The target is a DUF2249 domain-containing protein from an unclassified Sulfurospirillum.

Target sequence: MSELKQEIKVEGATVAFYTYKENDFEVIEFDSSSCVPPEPMINAMLGLELLKHSQMKLVMINHRSPVGLYPKIAEHFQTKESVLADGRVKVEVFYKEGVSDKADLSDKSCNG

Starting minibinder: SMEELERLYERLSKRLSPKEKEEFKEIYEELMERLEKMMERIERVFSGGRREKYKKLVLDDFLEYLEEVFEEVRRRNQ

Backbone model:
């Protein structure tokens, strides 16, 4: 029933990040439900930089819907939002159909 | 920009009662301290275009959050 989660280091992040497999997806997960702005947004964007192909997704746990995130990522990503039993919000972010196939080197070469 | 945030604060503050203004101001001052610390962190941790990207991201997030704080202050005083 439980999933084995492995912590990974993400430079610039303010919370721990975890990776694990779920069905066909390699998941990158972080929990920002105890953070204050702007930490959830920063951590989400850092997590998206780790998504290298269409079988990866980001899972963000947050205390409320991150409505500011959605328009910033809509060009390349689609999202699913759900409410957990404890009232926290779970957001799954993954590439839109057909987008991730072009993107490995451009994600790695982001200007920065 | 920081100026945009200050202008938004001033506009929202004008719509509040004196009691609400005091509460909003205290929260705003705390938010400004946090914003300044985060901007300094971004300067240290990121470079080049990533630095500018994350600075803009942080500012945009604070603009949205300030509106949420405004609504919460009003709700609590009704």
């Amino acid at each position: 029933m439980s999933e084995l989660k492995q912590e990974i280091k993400v430079e610039g992040a303010t919370v721990a990040f975890y990776t694990y497999k779920e069905n066909d997806f390699e998941v990158i997960e972080f929990d920002s439900s105890s953070c204050v702005p702007p930490e959830p947004m920063i951590n989400a964007m850092l997590g998206l930089e780790l998504l290298k192909h269409s079988q990866m997704k980001l899972v963000m746990i947050n205390h409320r819907s991150p409505v500011g995130l959605y328009p910033k990522i809509a060009e390349h990503f689609q999202t699913k939002e759900s409410v957990l039993a404890d009232g926290r919000v779970k957001v799954e972010v993954f590439y839109k159909e057909g987008v991730s196939d072009k993107a490995d080197l451009s994600d790695k070469s982001c200007n920065g | 920009s920081m100026e945009e945030l200050e202008r938004l604060y001033e506009r929202l503050s004008k719509r509040l009662s004196p009691k609400e203004k005091e509460e909003f101001k205290e929260i705003y001052e705390e938010l400004m301290e946090r914003l300044e610390k985060m901007m300094e962190r971004i300067e240290r941790v990121f470079s080049g275009g990533r630095r500018e990207k994350y600075k803009k991201l942080v500012l945009d997030d604070f603009l949205e959050y300030l509106e949420e704080v405004f609504e919460e202050v009003r709700r609590r005083n009704q």

All structures and outcomes here are a structural model's predictions, plausible but untested by experiment.

What happens when the binder takes Val45Ile in its second helix and Lys53His in its third? Predicted binding is essentially unchanged, so the starting design remains the running best. Ile45 rests against the target's Glu11 and Gly12, where valine only grazed Gly12. His53 gives up lysine's faint contact with target Met45 and Glu49. These small shifts may cancel, or neither may matter much.

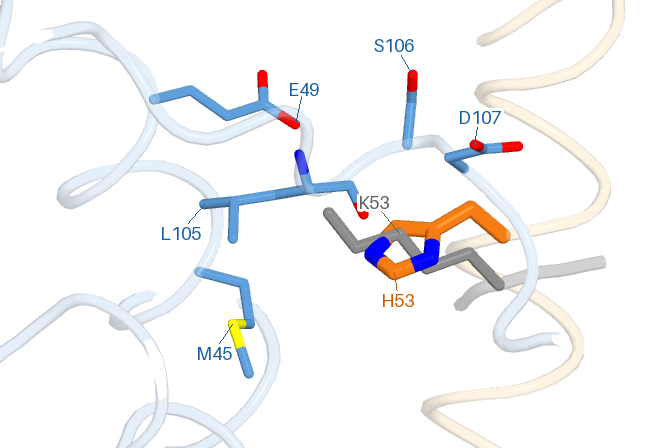
Lys53His near target Met45 and Glu49, with the old side chain in gray, the new one in orange and target residues in blue. Dashes in these pictures mark polar contacts in a single prediction; the text goes by what most predictions agree on, which may be fewer bonds.

How does Val58Ala, in the binder's third helix, fare? It is predicted to improve binding and becomes part of the running best. Valine lay against target Pro38 and Ile42, while alanine touches only Pro38. Binder Leu57 now reaches that Ile42, although binder Phe62 leaves target Pro37 and Pro38. A smaller side chain may let the helix settle more comfortably onto this hydrophobic patch.

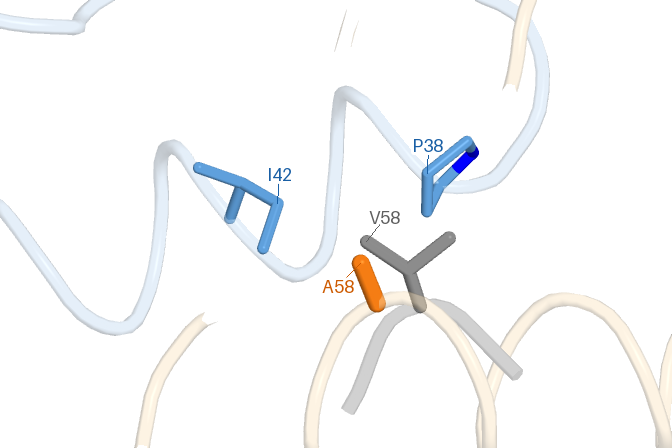
Val58Ala beside target Pro38 and Ile42.

What about Phe46Ile, in the loop between the binder's second and third helices, together with Asp61Lys in the third? The predicted effect is strongly negative, and the pair is dropped. Phe46 had covered target Leu46, and Asp61 had sat against target Pro38 and Met41. The model finds no reliable placement for this variant, so there are no new contacts to examine, and either change could be responsible.

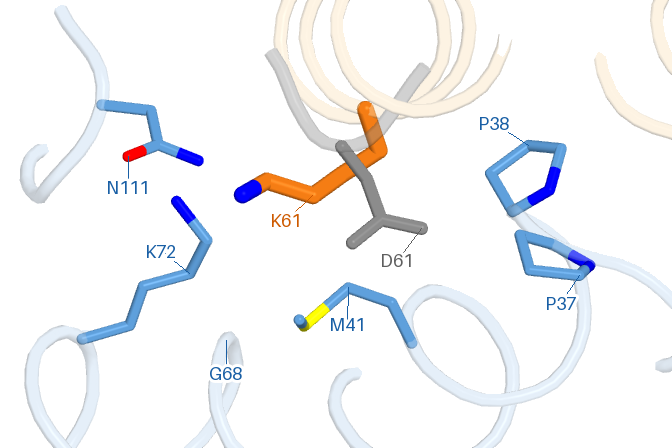
Asp61Lys with target Pro37, Pro38, Met41, Gly68 and Lys72.

Suppose the binder receives Arg41Gln in the second helix and Arg50Ile in the third? Together they are predicted to impair binding severely, and neither is kept. Arg41 had lain along the target loop at Gly12 and Thr14, while Arg50 formed a salt bridge with target Glu49. The binding position becomes uncertain. Isoleucine cannot pair with a carboxylate and glutamine has less reach than arginine, so both losses may contribute.

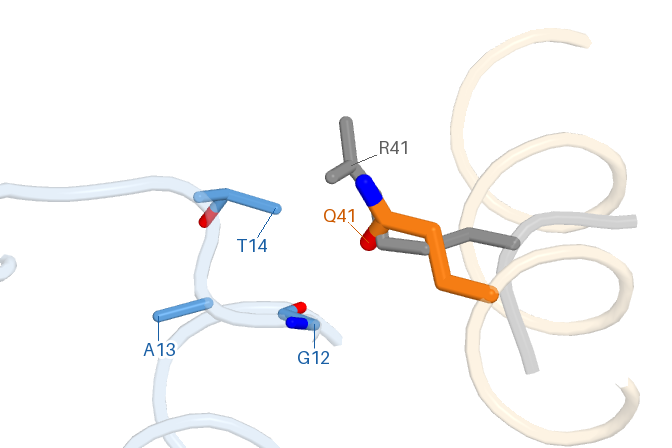
Arg41Gln by target Gly12, Ala13 and Thr14.

What comes of combining Phe46Gly and Arg50Ala in the binder? Predicted binding is far poorer, with no trustworthy arrangement of the complex, and the running best stands. The changes remove the ring that met target Leu46 and the charge that met target Glu49. Glycine may also loosen the binder's loop, but this variant cannot separate those effects.

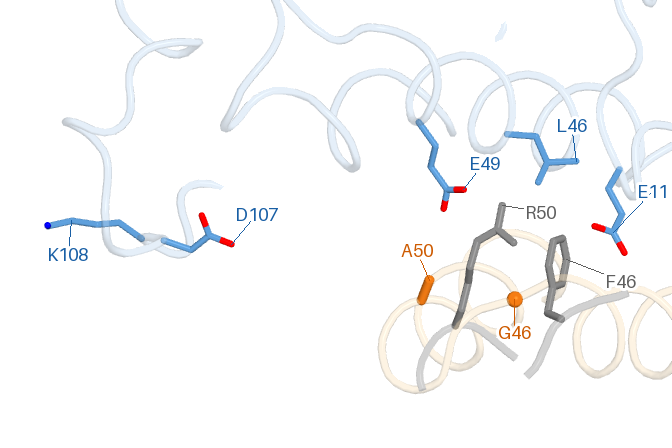
Arg50Ala and Phe46Gly near target Glu11, Leu46 and Glu49.

And if the binder has Phe46Glu along with Ala58Val? The predicted effect is again strongly negative, so Phe46 and Ala58 stay. These residues had touched target Leu46 and Pro38 respectively, and the model cannot dock the variant with confidence. The starting design formed a complex with Val58, which casts suspicion on placing a charged glutamate beside the target's hydrophobic Leu46. That change is not tested alone, however.

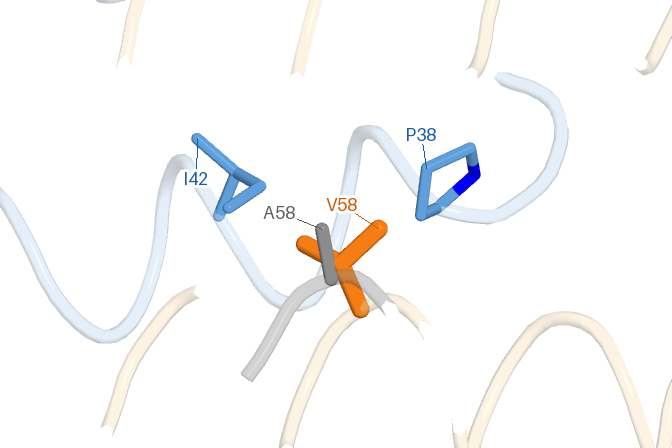
Ala58Val next to target Pro38 and Ile42.

How do Arg41Gly and Val45Leu, both in the binder's second helix, play out? They are predicted to impair binding greatly and are discarded. Gly41 makes no lasting contact where arginine met target Gly12 and Thr14, and Leu45 touches target Gly12 where valine touched Glu11. Farther away, binder Tyr54 loses its packing on target Leu46 and its hydrogen bonds to the backbone of Met45 and Leu46. The pair seems to unsettle the interface beyond its own site.

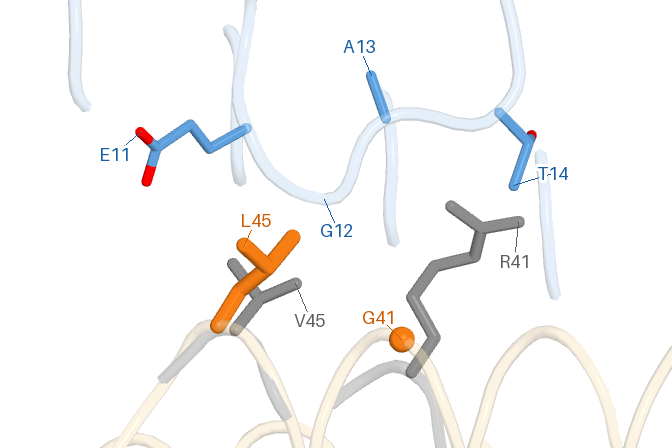
Val45Leu and Arg41Gly along target Glu11 to Thr14.

What does Tyr65Pro do within the binder's third helix? Its predicted effect is negative, and the running best keeps tyrosine. Both side chains rest on target Pro37. Binder Arg34 even gains a hydrogen bond to that residue's backbone, and binder Phe62 returns to target Pro37 and Pro38, so the contacts do not explain the result. Proline lacks the amide hydrogen that a helix relies on, and distortion is a plausible cause.

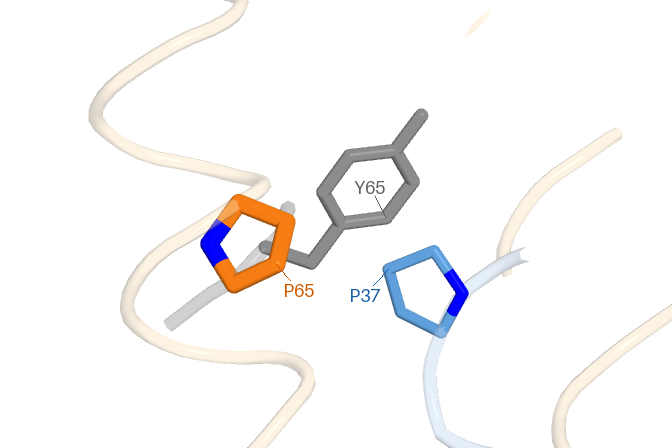
Tyr65Pro against target Pro37.

Where does Leu57Gln, in the same binder helix, lead? It is predicted to impair binding and is not adopted. Leucine spanned target Met41, Ile42, Met45 and Lys72, whereas glutamine retains only Met41 and Lys72. Binder Tyr54 also loses its hydrogen bonds to the target backbone, and binder Arg34 leaves target Val36. A polar amide probably fits poorly among these greasy side chains.

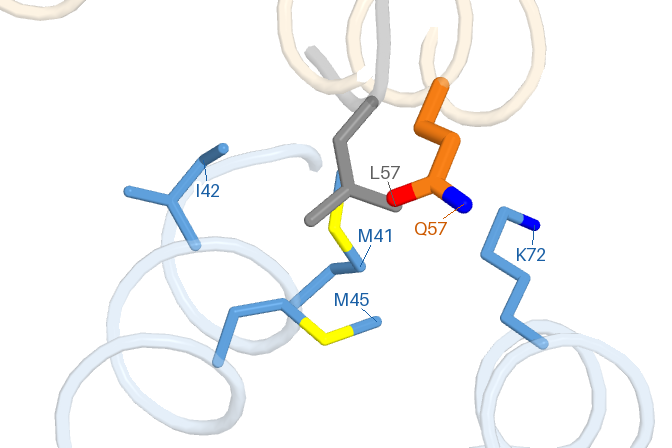
Leu57Gln among target Met41, Ile42, Met45 and Lys72.

What follows from Asp61Ser and Tyr65Glu, a turn apart on the binder's third helix? The predicted effect is positive, and both enter the running best. Ser61 keeps aspartate's contact with target Pro38 but not with Met41, while Glu65 takes tyrosine's place on target Pro37. Binder Arg34 gains a hydrogen bond to the Pro37 backbone, binder Phe62 regains Pro38, and binder Val45 leaves target Glu11. Removing a charge beside nonpolar residues may help, though the credit belongs to the pair.

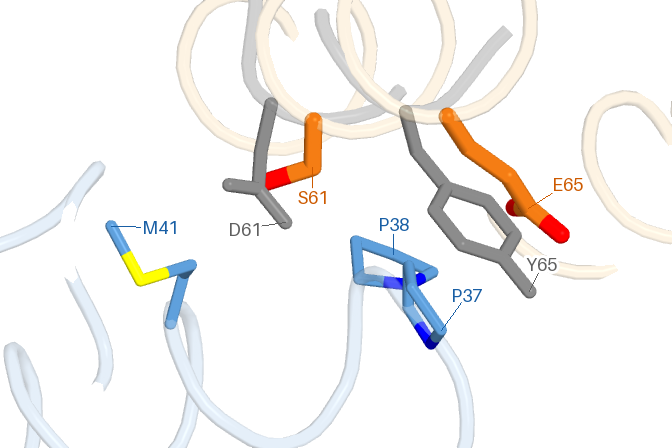
Asp61Ser and Tyr65Glu with target Pro37, Pro38 and Met41.

How does the binder respond to Arg34Leu in the second helix plus Lys53Asn in the third? Predicted binding falls sharply, and both changes are set aside. In the running best, Arg34 lies on target Val36 and hydrogen-bonds to the Pro37 backbone, while Lys53 forms a salt bridge with target Glu49. The variant has no dependable binding position. Leucine's side chain cannot donate a hydrogen bond and asparagine has no charge, so either could matter.

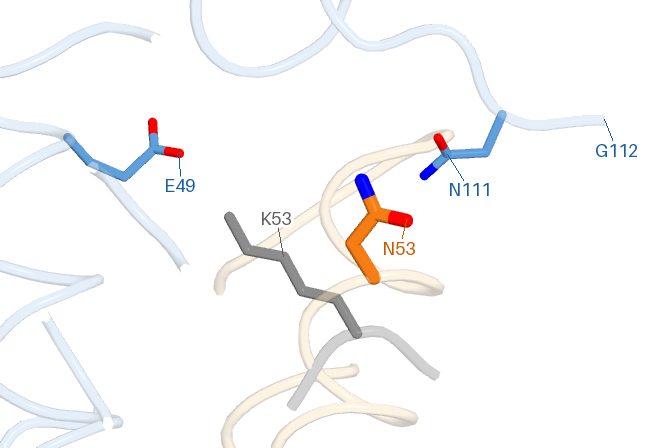
Lys53Asn near target Glu49, Asn111 and Gly112.

What if the binder's third helix carries Arg50His and Glu68Gly? This combination is predicted to impair binding, leaving the running best as it is. At position 50, the salt bridge to target Glu49 becomes a hydrogen bond from the mostly neutral histidine. At position 68, the salt bridge to target Arg64 disappears. Weaker charge pairing is a likely explanation, and glycine may also destabilize the helix.

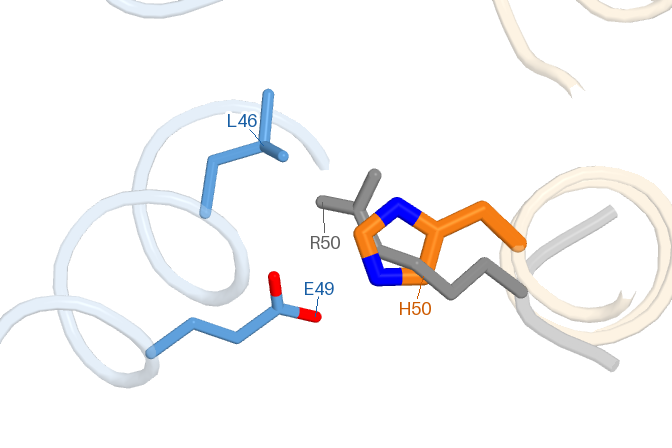
Arg50His beside target Leu46 and Glu49.

What is the effect of Tyr54Trp in the binder's third helix? The prediction is strongly negative, so tyrosine stays. Tyr54 packs against target Ile42, Met45, Leu46 and Glu49, and hydrogen-bonds to both Glu49 and the Leu46 backbone. Tryptophan holds on to Met45 alone, and the binder shifts on the target. Some new packing appears, but binder Arg41 loses its hydrogen bond to the target's Ala13 backbone and binder Lys53 its salt bridge to Glu49. The larger ring seems not to fit this site.

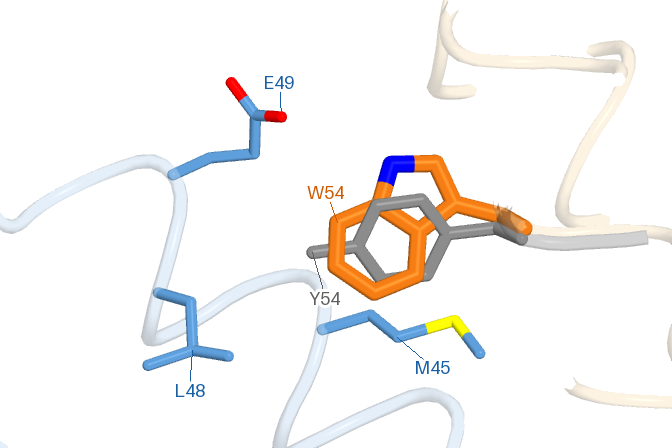
Tyr54Trp with target Met45, Leu48 and Glu49, the old binder overlaid on the new pose.

And Tyr54Phe at the same binder position? It is predicted to impair binding, though less than tryptophan does, and is not retained. Phenylalanine still packs on target Ile42, Met45 and Leu46 but makes neither of tyrosine's hydrogen bonds, and binder Leu57 slips off target Ile42. Since the two residues differ only by a hydroxyl, the comparison suggests that this group helps anchor the ring.

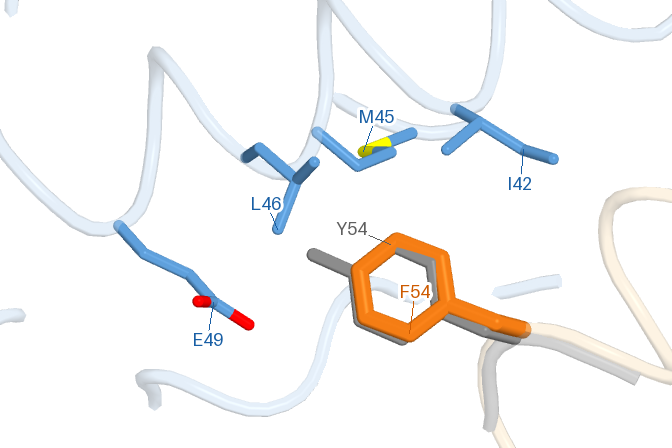
Tyr54Phe among target Ile42, Met45, Leu46 and Glu49.

What do Phe62Leu and Glu64Asp bring to the binder's third helix? They are predicted to improve binding greatly, and both join the running best. Leu62 meets target Pro37 as well as Pro38, where phenylalanine reached only Pro38. Asp64, like the glutamate before it, merely brushes target Gly68. Binder Glu65 gains a salt bridge with target Arg64, while binder Met38 leaves target Ile42. Leucine may fit the prolines more snugly, but its contribution is not isolated from that of Asp64.

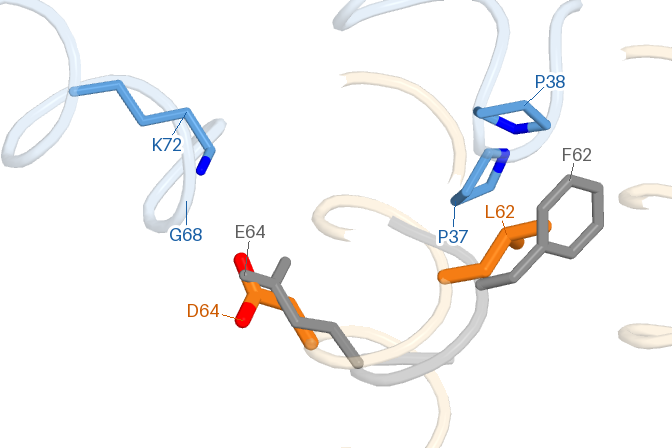
Phe62Leu and Glu64Asp with target Pro37, Pro38, Gly68 and Lys72.

How do Leu57Ile and Ser61Tyr, on that same binder helix, turn out? Their predicted effect is negative, and neither is carried forward. Ile57 keeps target Ile42 and Met45 but loses leucine's reach to Met41 and Lys72. Tyr61 adds target Gly68 to the Pro38 and Met41 that serine touches in the running best. Isoleucine's different branching, tyrosine's bulk or both may spoil the fit.

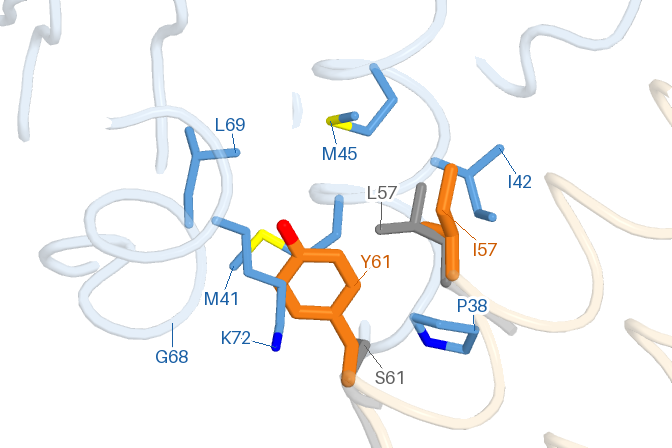
Ser61Tyr and Leu57Ile with target Pro38, Met41, Ile42, Met45, Gly68 and Lys72.

The best design overall carries Val58Ala, Asp61Ser, Phe62Leu, Glu64Asp and Tyr65Glu. It is predicted to bind far better than the starting design, and its interface is modelled with confidence.

Final sequence: SMEELERLYERLSKRLSPKEKEEFKEIYEELMERLEKMMERIERVFSGGRREKYKKLALDSLLDELEEVFEEVRRRNQ

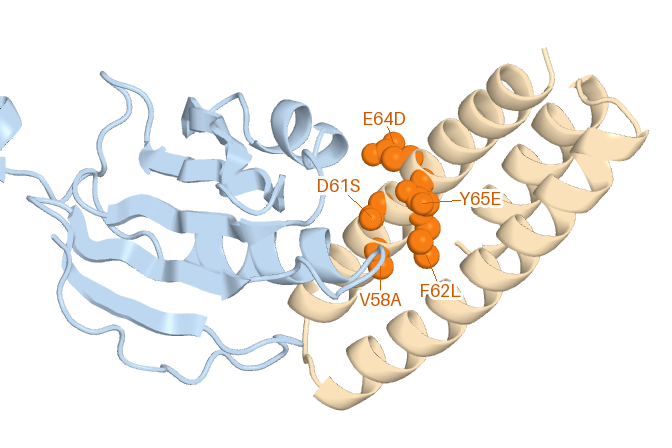
The final complex, with the target in pale blue, the binder in pale orange and side chains that differ from the start as orange spheres.

What, then, does this target want? The predictions favor a binder helix fitted closely to the target's hydrophobic patch of Pro37, Pro38, Met41, Ile42, Met45 and Leu46. Single changes support tyrosine at binder position 54 for both packing and hydrogen bonding, nonpolar leucine at 57 and small alanine at 58. Paired changes support a small, uncharged Ser61 with Glu65, and Leu62 with Asp64.

Around that patch, the predictions favor complementary polar groups. In the final model, binder Arg50 and Lys53 pair with target Glu49, binder Asp60 with target Lys72, and binder Glu65 with target Arg64. Binder Arg34 hydrogen-bonds to the target backbone at Pro37, and Arg41 at Gly12 and Ala13, while binder Phe46 covers target Gly12 and Leu46. Every variant that replaces Arg34, Arg41, Phe46 or Arg50 fares worse, though always alongside a second change.

The predictions argue against enlarging the binder's Tyr54 or removing its hydroxyl, putting polar glutamine at 57, placing proline in the helix at 65 and stripping away the charges that face target Glu49. They reward added bulk less than a close fit.